# Refining a minibinder against a Priestia helicase loader/inhibitor

The target was the replicative helicase loader/inhibitor from Priestia, possibly a single domain of it. Its binding site spanned helices and adjoining loops, where hydrophobic side chains lay among acidic and basic ones.

Target sequence: MKKIEVIDLLDHLSRIYLGRFKPDERTLDAWYFHLASEKKDEIFNNLKAYVAINKFPPVVSDLLSNQSNLRYFDFDKNFSSGGLDNESKD

Starting minibinder, 64 residues: QPNAFHLIRIALIRVVKENDDISDDQVDRIIRIGSGVYDEAIRQDASPEEFIRRMERAIRRILA

Structure prediction before any mutation:
Amino acid sequence: MKKIEVIDLLDHLSRIYLGRFKPDERTLDAWYFHLASEKKDEIFNNLKAYVAINKFPPVVSDLLSNQSNLRYFDFDKNFSSGGLDNESKD
Amino acid sequence: QPNAFHLIRIALIRVVKENDDISDDQVDRIIRIGSGVYDEAIRQDASPEEFIRRMERAIRRILA
Repeated sequence: MKKIEVIDLLDHLSRIYLGRFKPDERTLDAWYFHLASEKKDEIFNNLKAYVAINKFPPVVSDLLSNQSNLRYFDFDKNFSSGGLDNESKD
Repeated sequence: QPNAFHLIRIALIRVVKENDDISDDQVDRIIRIGSGVYDEAIRQDASPEEFIRRMERAIRRILA
């Protein structure tokens, strides 16, 4: 994604979660670090799905889809049980 | 409470709807210049709306 597309994403979240999501320049830098390699259409579809059912703003990983086929063949799913387990343990 | 980045973002999104081809280097420049515009607007006790107008003009100059 381009920076302007990440800014547009952050703007949508700010409008949806009024007062609960206040992105600053550091938020842009952190989100761009994770989103630069992602496809805009996939991330915005994940945004739509997330905000439809969640009261609280996402972290960037909530929008980094587990549905990415490229991550599937790297198969961090064999190793990513630790990531899911970490979220589940907490 | 709007912050400088919040107001820069509003201005940027309004201008970008007219132009889809903004580079990452242009965005970085816009944010950097926007911090200066914000500091001056605060010194002059300008309203958020006046800041947004100044910021939109600055963005259009960068994109021209």

All structures and binding outcomes described here were predicted by computation, and none was measured in an experiment.

Initially, the binder's first helix lay against target I4, I7, D8, D11 and the region from P23 to L28, while its second helix met target K3, I4, E25 and Y32. Each round made replacements in the parent, the best binder so far.

## Round 1: L12D+D24S

In the binder's first helix, L12 touched target I4. In its second, D24 lay against target K3 and hydrogen-bonded to the K3 backbone and target Y32. The pair ranked far lower. No reliable binding arrangement emerged, so neither the charge introduced beside a hydrophobic partner nor the shortened hydrogen-bonding side chain could be singled out.

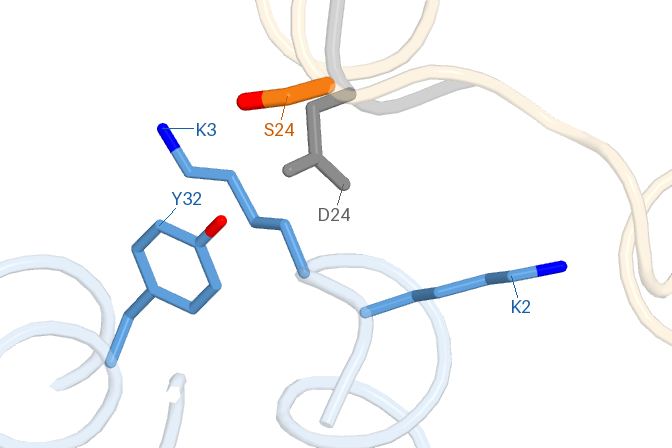
D24S near target K2, K3 and Y32, with the old side chain gray, the new one orange and target residues blue. Dashes in these pictures mark polar contacts in a single prediction; a bond that most other predictions lack is treated as absent in the text.

## Round 2: R9H+L12F

The binder's first-helix R9 contacted target I7 and formed a salt bridge with target D11, while binder L12 met target I4. These replacements were predicted to destabilize the complex greatly. The binder could not be placed with confidence, leaving the cause unresolved.

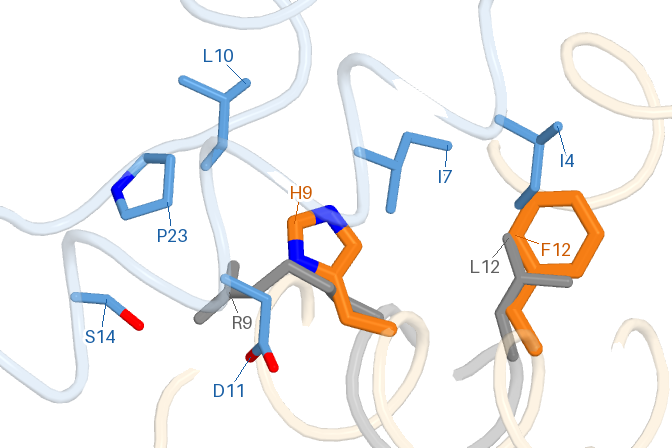
R9H+L12F with target I4, I7, L10, D11, S14 and P23.

## Round 3: I31V

I31, in the binder's second helix, rested against target E25. Valine ranked far lower and gave no dependable model of the complex. Being one carbon smaller, it may have left a gap in the packing.

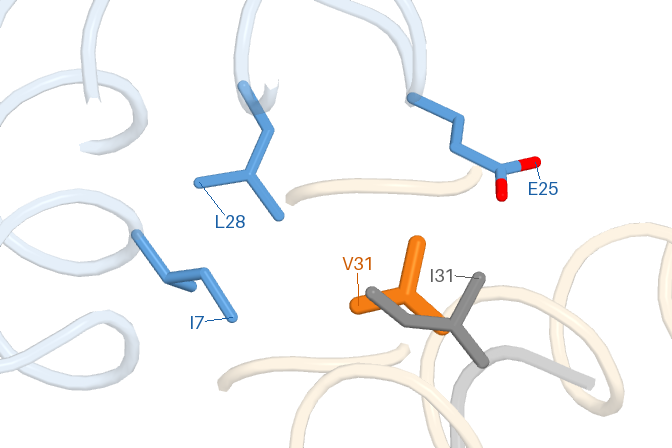
I31V beside target I7, E25 and L28.

## Round 4: I31L

The same isoleucine facing target E25 became leucine. This replacement was predicted to stabilize the complex and was carried forward. L31 still touched target E25, so the contacts offered no explanation, although leucine's different branching and greater preference for helices may have helped.

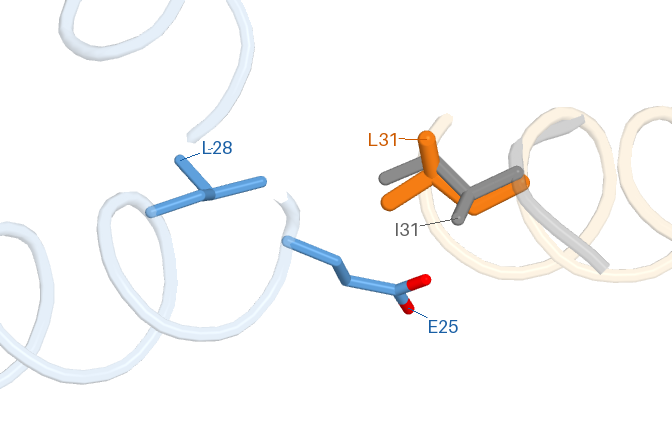
I31L beside target E25 and L28.

## Round 5: F5I+L12N

On the binder's first helix, F5 covered target P23, D24, E25 and L28, and binder L12 now reached target I4 and I7. The variant ranked far below the parent, and its placement was uncertain. Removing the ring, making a hydrophobic contact polar, or both could have been responsible.

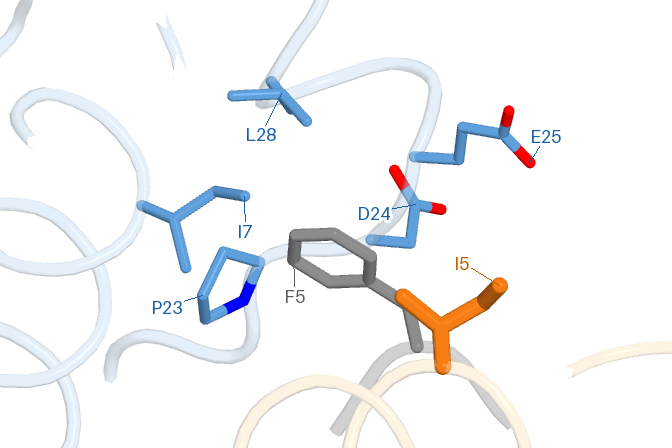
F5I with target I7, P23, D24, E25 and L28.

## Round 6: D28E

The binder's second-helix D28 formed a salt bridge with target K3. Glutamate ranked lower. It kept that bridge and leaned on the lysine, but also approached target E25 and D29. The longer side chain probably carried its negative charge into repelling surroundings.

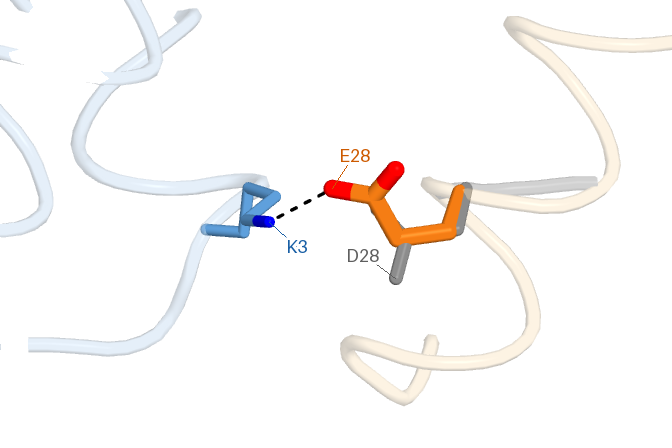
D28E next to target K3.

## Round 7: R9K+I13E

Binder R9 touched target I7 and paired with target D11, while binder I13, a helical turn along, touched target D8. Together the replacements were predicted to destabilize the complex.

K9 contacted target I7, D8 and D11, with its salt bridge now to D8. E13 paired with target R15 but sat near target D11. Repulsion there may have outweighed the new bridges, though neither replacement was tested alone.

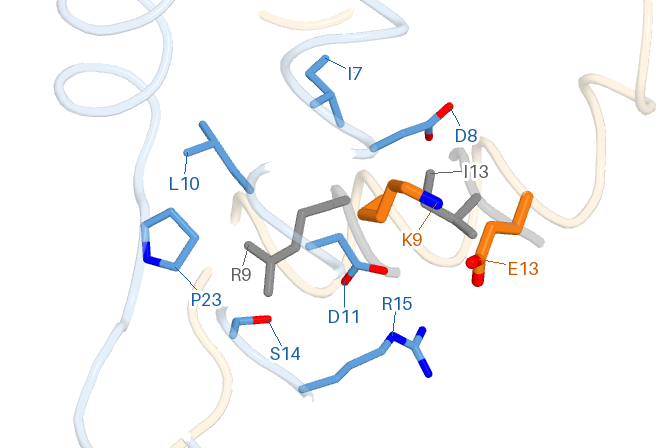
R9K+I13E among target I7, D8, L10, D11, S14, R15 and P23.

## Round 8: D24Y

Binder D24 nestled against target K3 and Y32, hydrogen-bonding to both. With tyrosine there, the design ranked far lower. No trustworthy arrangement was found, but a bulky ring plausibly could not reproduce the short carboxylate's bonds.

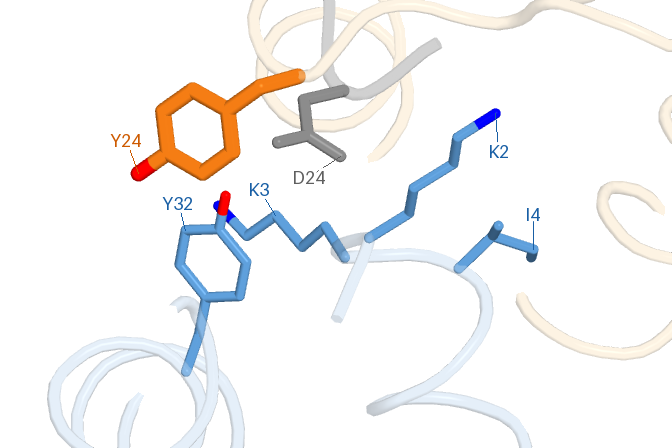
D24Y near target K2, K3, I4 and Y32.

## Round 9: I13L

In the parent, binder I13 touched only target D8. Leucine ranked higher, and this design became the parent. L13 reached target I7, D8 and D11, and binder I22 gained a backbone hydrogen bond to target K2. Moving the branch outward probably fitted the side chain better against the target helix.

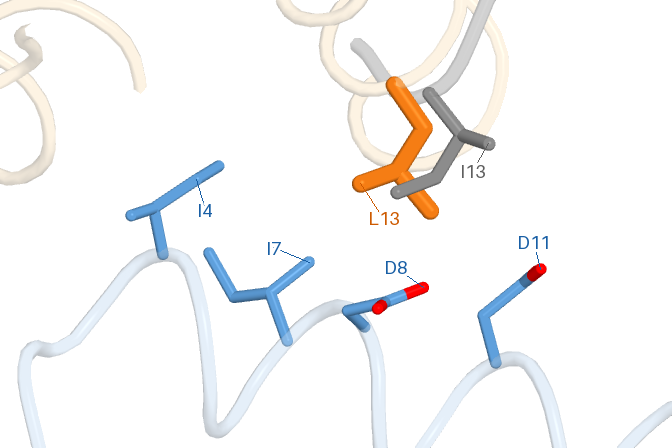
I13L against target I4, I7, D8 and D11.

## Round 10: R9T+L13F

Binder R9 still met target I7 and bridged to target D11, and binder L13 lay across target I7, D8 and D11. The combination was predicted to stabilize the complex, so both replacements were kept.

T9 retained both partners without the salt bridge, while F13 covered target I4, I7 and D8. Binder F5 and L12 picked up contact with target I7, and binder N3 hydrogen-bonded to the backbone of target P23. Better hydrophobic packing may have repaid the lost bridge, but the credit could not be divided.

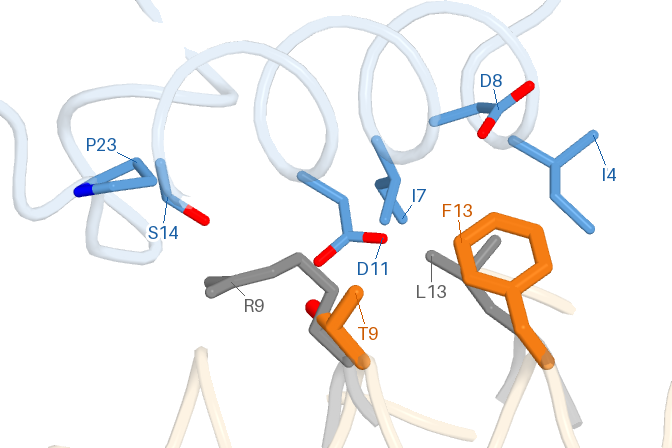
R9T+L13F with target I4, I7, D8, D11, S14 and P23.

## Round 11: E49D

E49, in the binder's third helix, had no consistent contact with the target. The ranking was essentially unchanged, and the parent stayed. Aspartate found no partner either, and presumably just preserved a charge away from the interface.

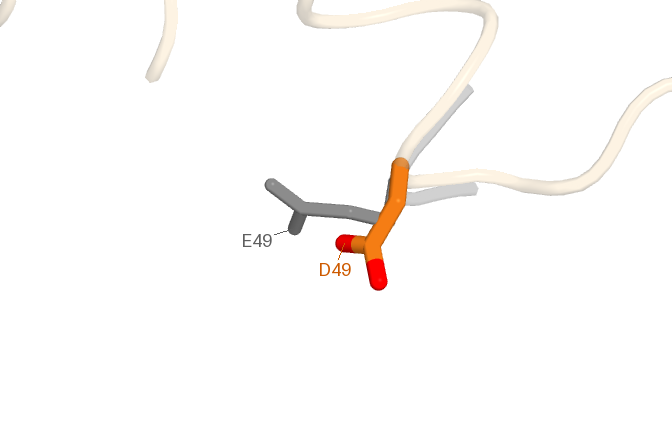
E49D, with no target residue close enough to draw.

## Round 12: S35R

The binder's second-helix S35 lacked a regular target partner. Arginine ranked level with the parent and was not adopted. It formed a salt bridge with target E25, but the cost of shedding water and restraining a flexible side chain may have cancelled the gain.

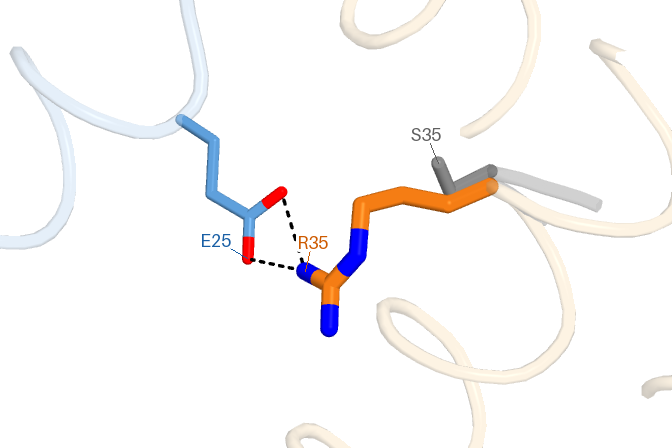
S35R beside target E25.

## Round 13: I22D

From a binder loop, I22 touched target I4 and made a backbone hydrogen bond to target K2. Aspartate was predicted to destabilize the complex severely.

D22 still touched target I4 and formed a salt bridge with target K2, but binder D21 lost its own bridge to that lysine. Binder V16 and L31 also parted from target I4 and E25, respectively. The added charge apparently competed with its neighbour and disturbed the packing.

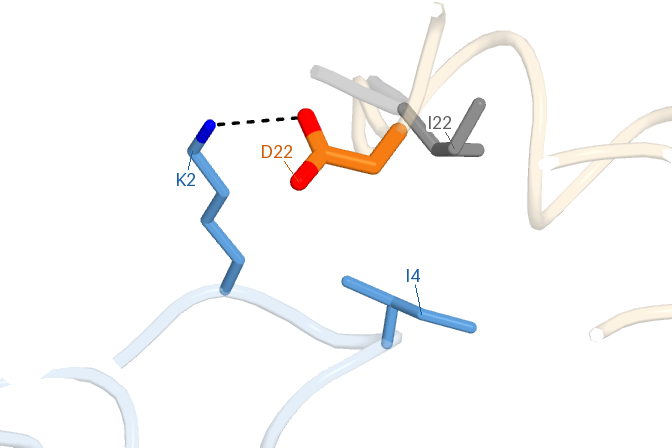
I22D near target K2 and I4.

## Round 14: A4E

A4, early in the binder's first helix, made no lasting target contact. Glutamate left the ranking about where it was, and the parent was retained. The new side chain did not engage the target either, which likely explained the indifference.

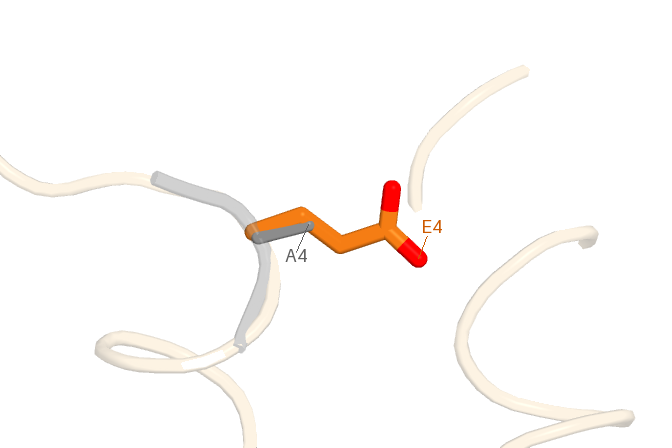
A4E, with no target residue near enough to show.

## Round 15: F13H+D24E

Binder F13 covered target I4, I7 and D8, while binder D24 hydrogen-bonded to target Y32 and the K3 backbone. This variant fell far below the parent in rank.

H13 hydrogen-bonded to target D8 and touched D11, but left both isoleucines. E24 exchanged the aspartate's hydrogen bonds for a salt bridge with target K3. Binder I22 lost its bond to target K2, and binder V27 its contact with target I4. Either replacement could have contributed.

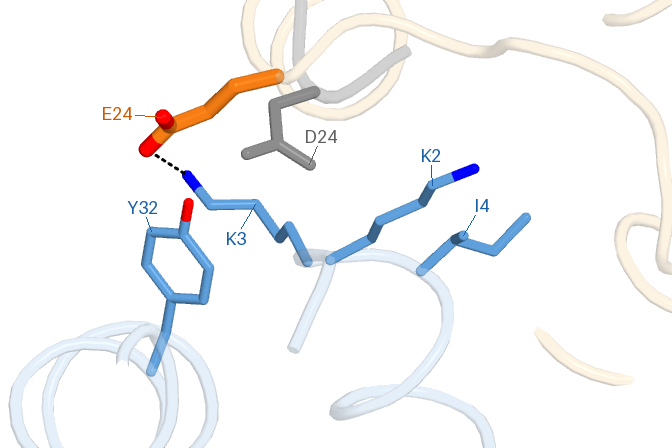
D24E near target K2, K3, I4 and Y32.

## Round 16: D24Q

Binder D24, bonded to target K3 and Y32, next became glutamine. The design ranked lower. Q24 preserved both hydrogen bonds but no longer packed against target Y32, and again binder I22 lost its bond to target K2 and binder V27 left target I4. The extra length, shared with glutamate, may have displaced this stretch of the binder.

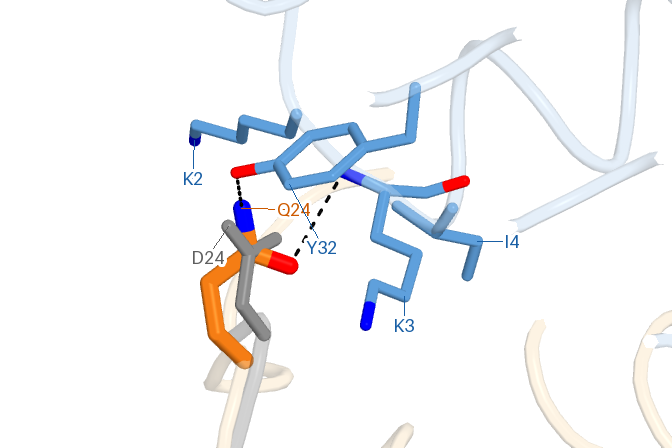
D24Q near target K2, K3, I4 and Y32.

## Round 17: F5L

The ring of binder F5 spanned target I7, P23, D24, E25 and L28. Leucine ranked about equally and was not carried forward. It kept only target P23, D24 and L28, and binder L31 lost touch with target E25. The remaining hydrophobic packing may have been the part that mattered.

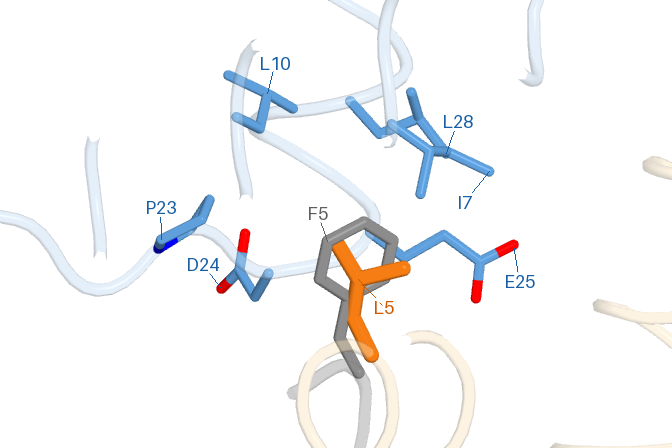
F5L with target I7, L10, P23, D24, E25 and L28.

## Round 18: L31A

Binder L31 lay against target E25. Trimming it to alanine was predicted to destabilize the complex. A31 only grazed that glutamate, and binder F5 lost contact with target I7. As with valine, reduced bulk was a plausible cause, although size could not explain valine's steeper fall from an earlier parent.

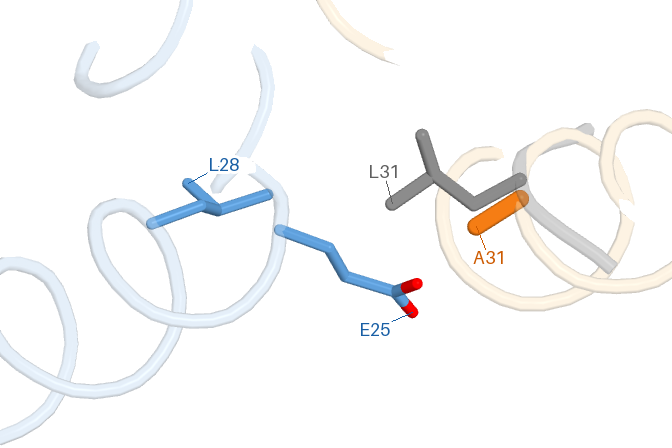
L31A beside target E25 and L28.

## Round 19: L12Y+V16L

Binder L12 touched target I4 and I7, and V16, in the following binder loop, also met target I4. The enlarged pair ranked far lower. Y12 kept only target I4, and L16 had no stable partner. Binder T9 lost target I7, while binder F13 shifted from target I4 to D11. One or both larger side chains probably crowded this patch.

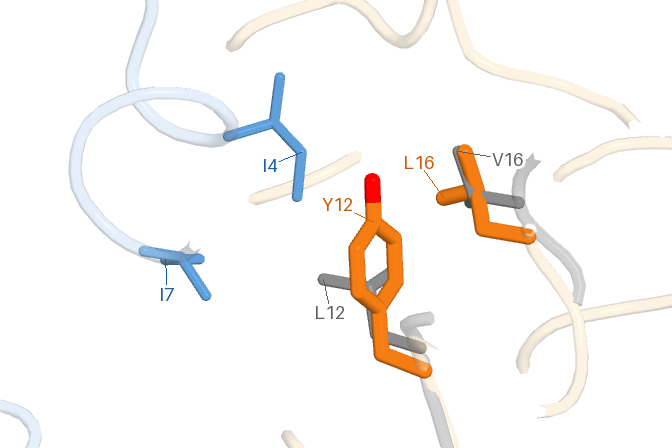
L12Y+V16L beside target I4 and I7.

## The final design and what the target favored

The best design came from round 10. It carried R9T+I13F+I31L relative to the starting binder and ranked far higher, with a confidently predicted interface.

Final sequence: QPNAFHLITIALFRVVKENDDISDDQVDRILRIGSGVYDEAIRQDASPEEFIRRMERAIRRILA

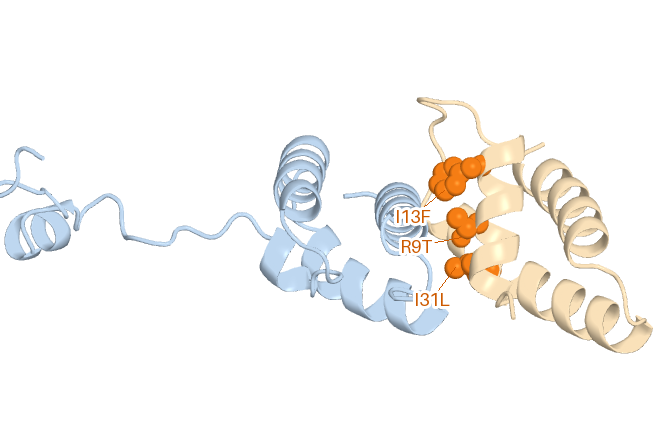
The final complex, with the target pale blue, the binder pale orange and side chains changed from the start as orange spheres.

The predictions favored a snug hydrophobic cover over target I4 and I7, supplied by binder L12, F13, V16, I22 and V27, with the small T9 accompanying F13. Near target P23 to L28, binder position 5 accepted phenylalanine or leucine, and leucine did best among the residues tried at binder position 31.

Among polar contacts, they favored a short aspartate at binder position 24 for the target's K3 backbone and Y32, and another at binder position 28 for the charge of target K3. Binder D21 and the I22 backbone held target K2, and binder N3 bonded to target P23.

Replacements at binder positions 4, 35 and 49 brought no predicted benefit, even with an added salt bridge. The predictions argued against lengthening binder D24 or D28, shrinking L31 or placing an acid at position 22. On the evidence of paired replacements only, they also discouraged polar residues at binder positions 12 and 13 and extra bulk at 12 and 16.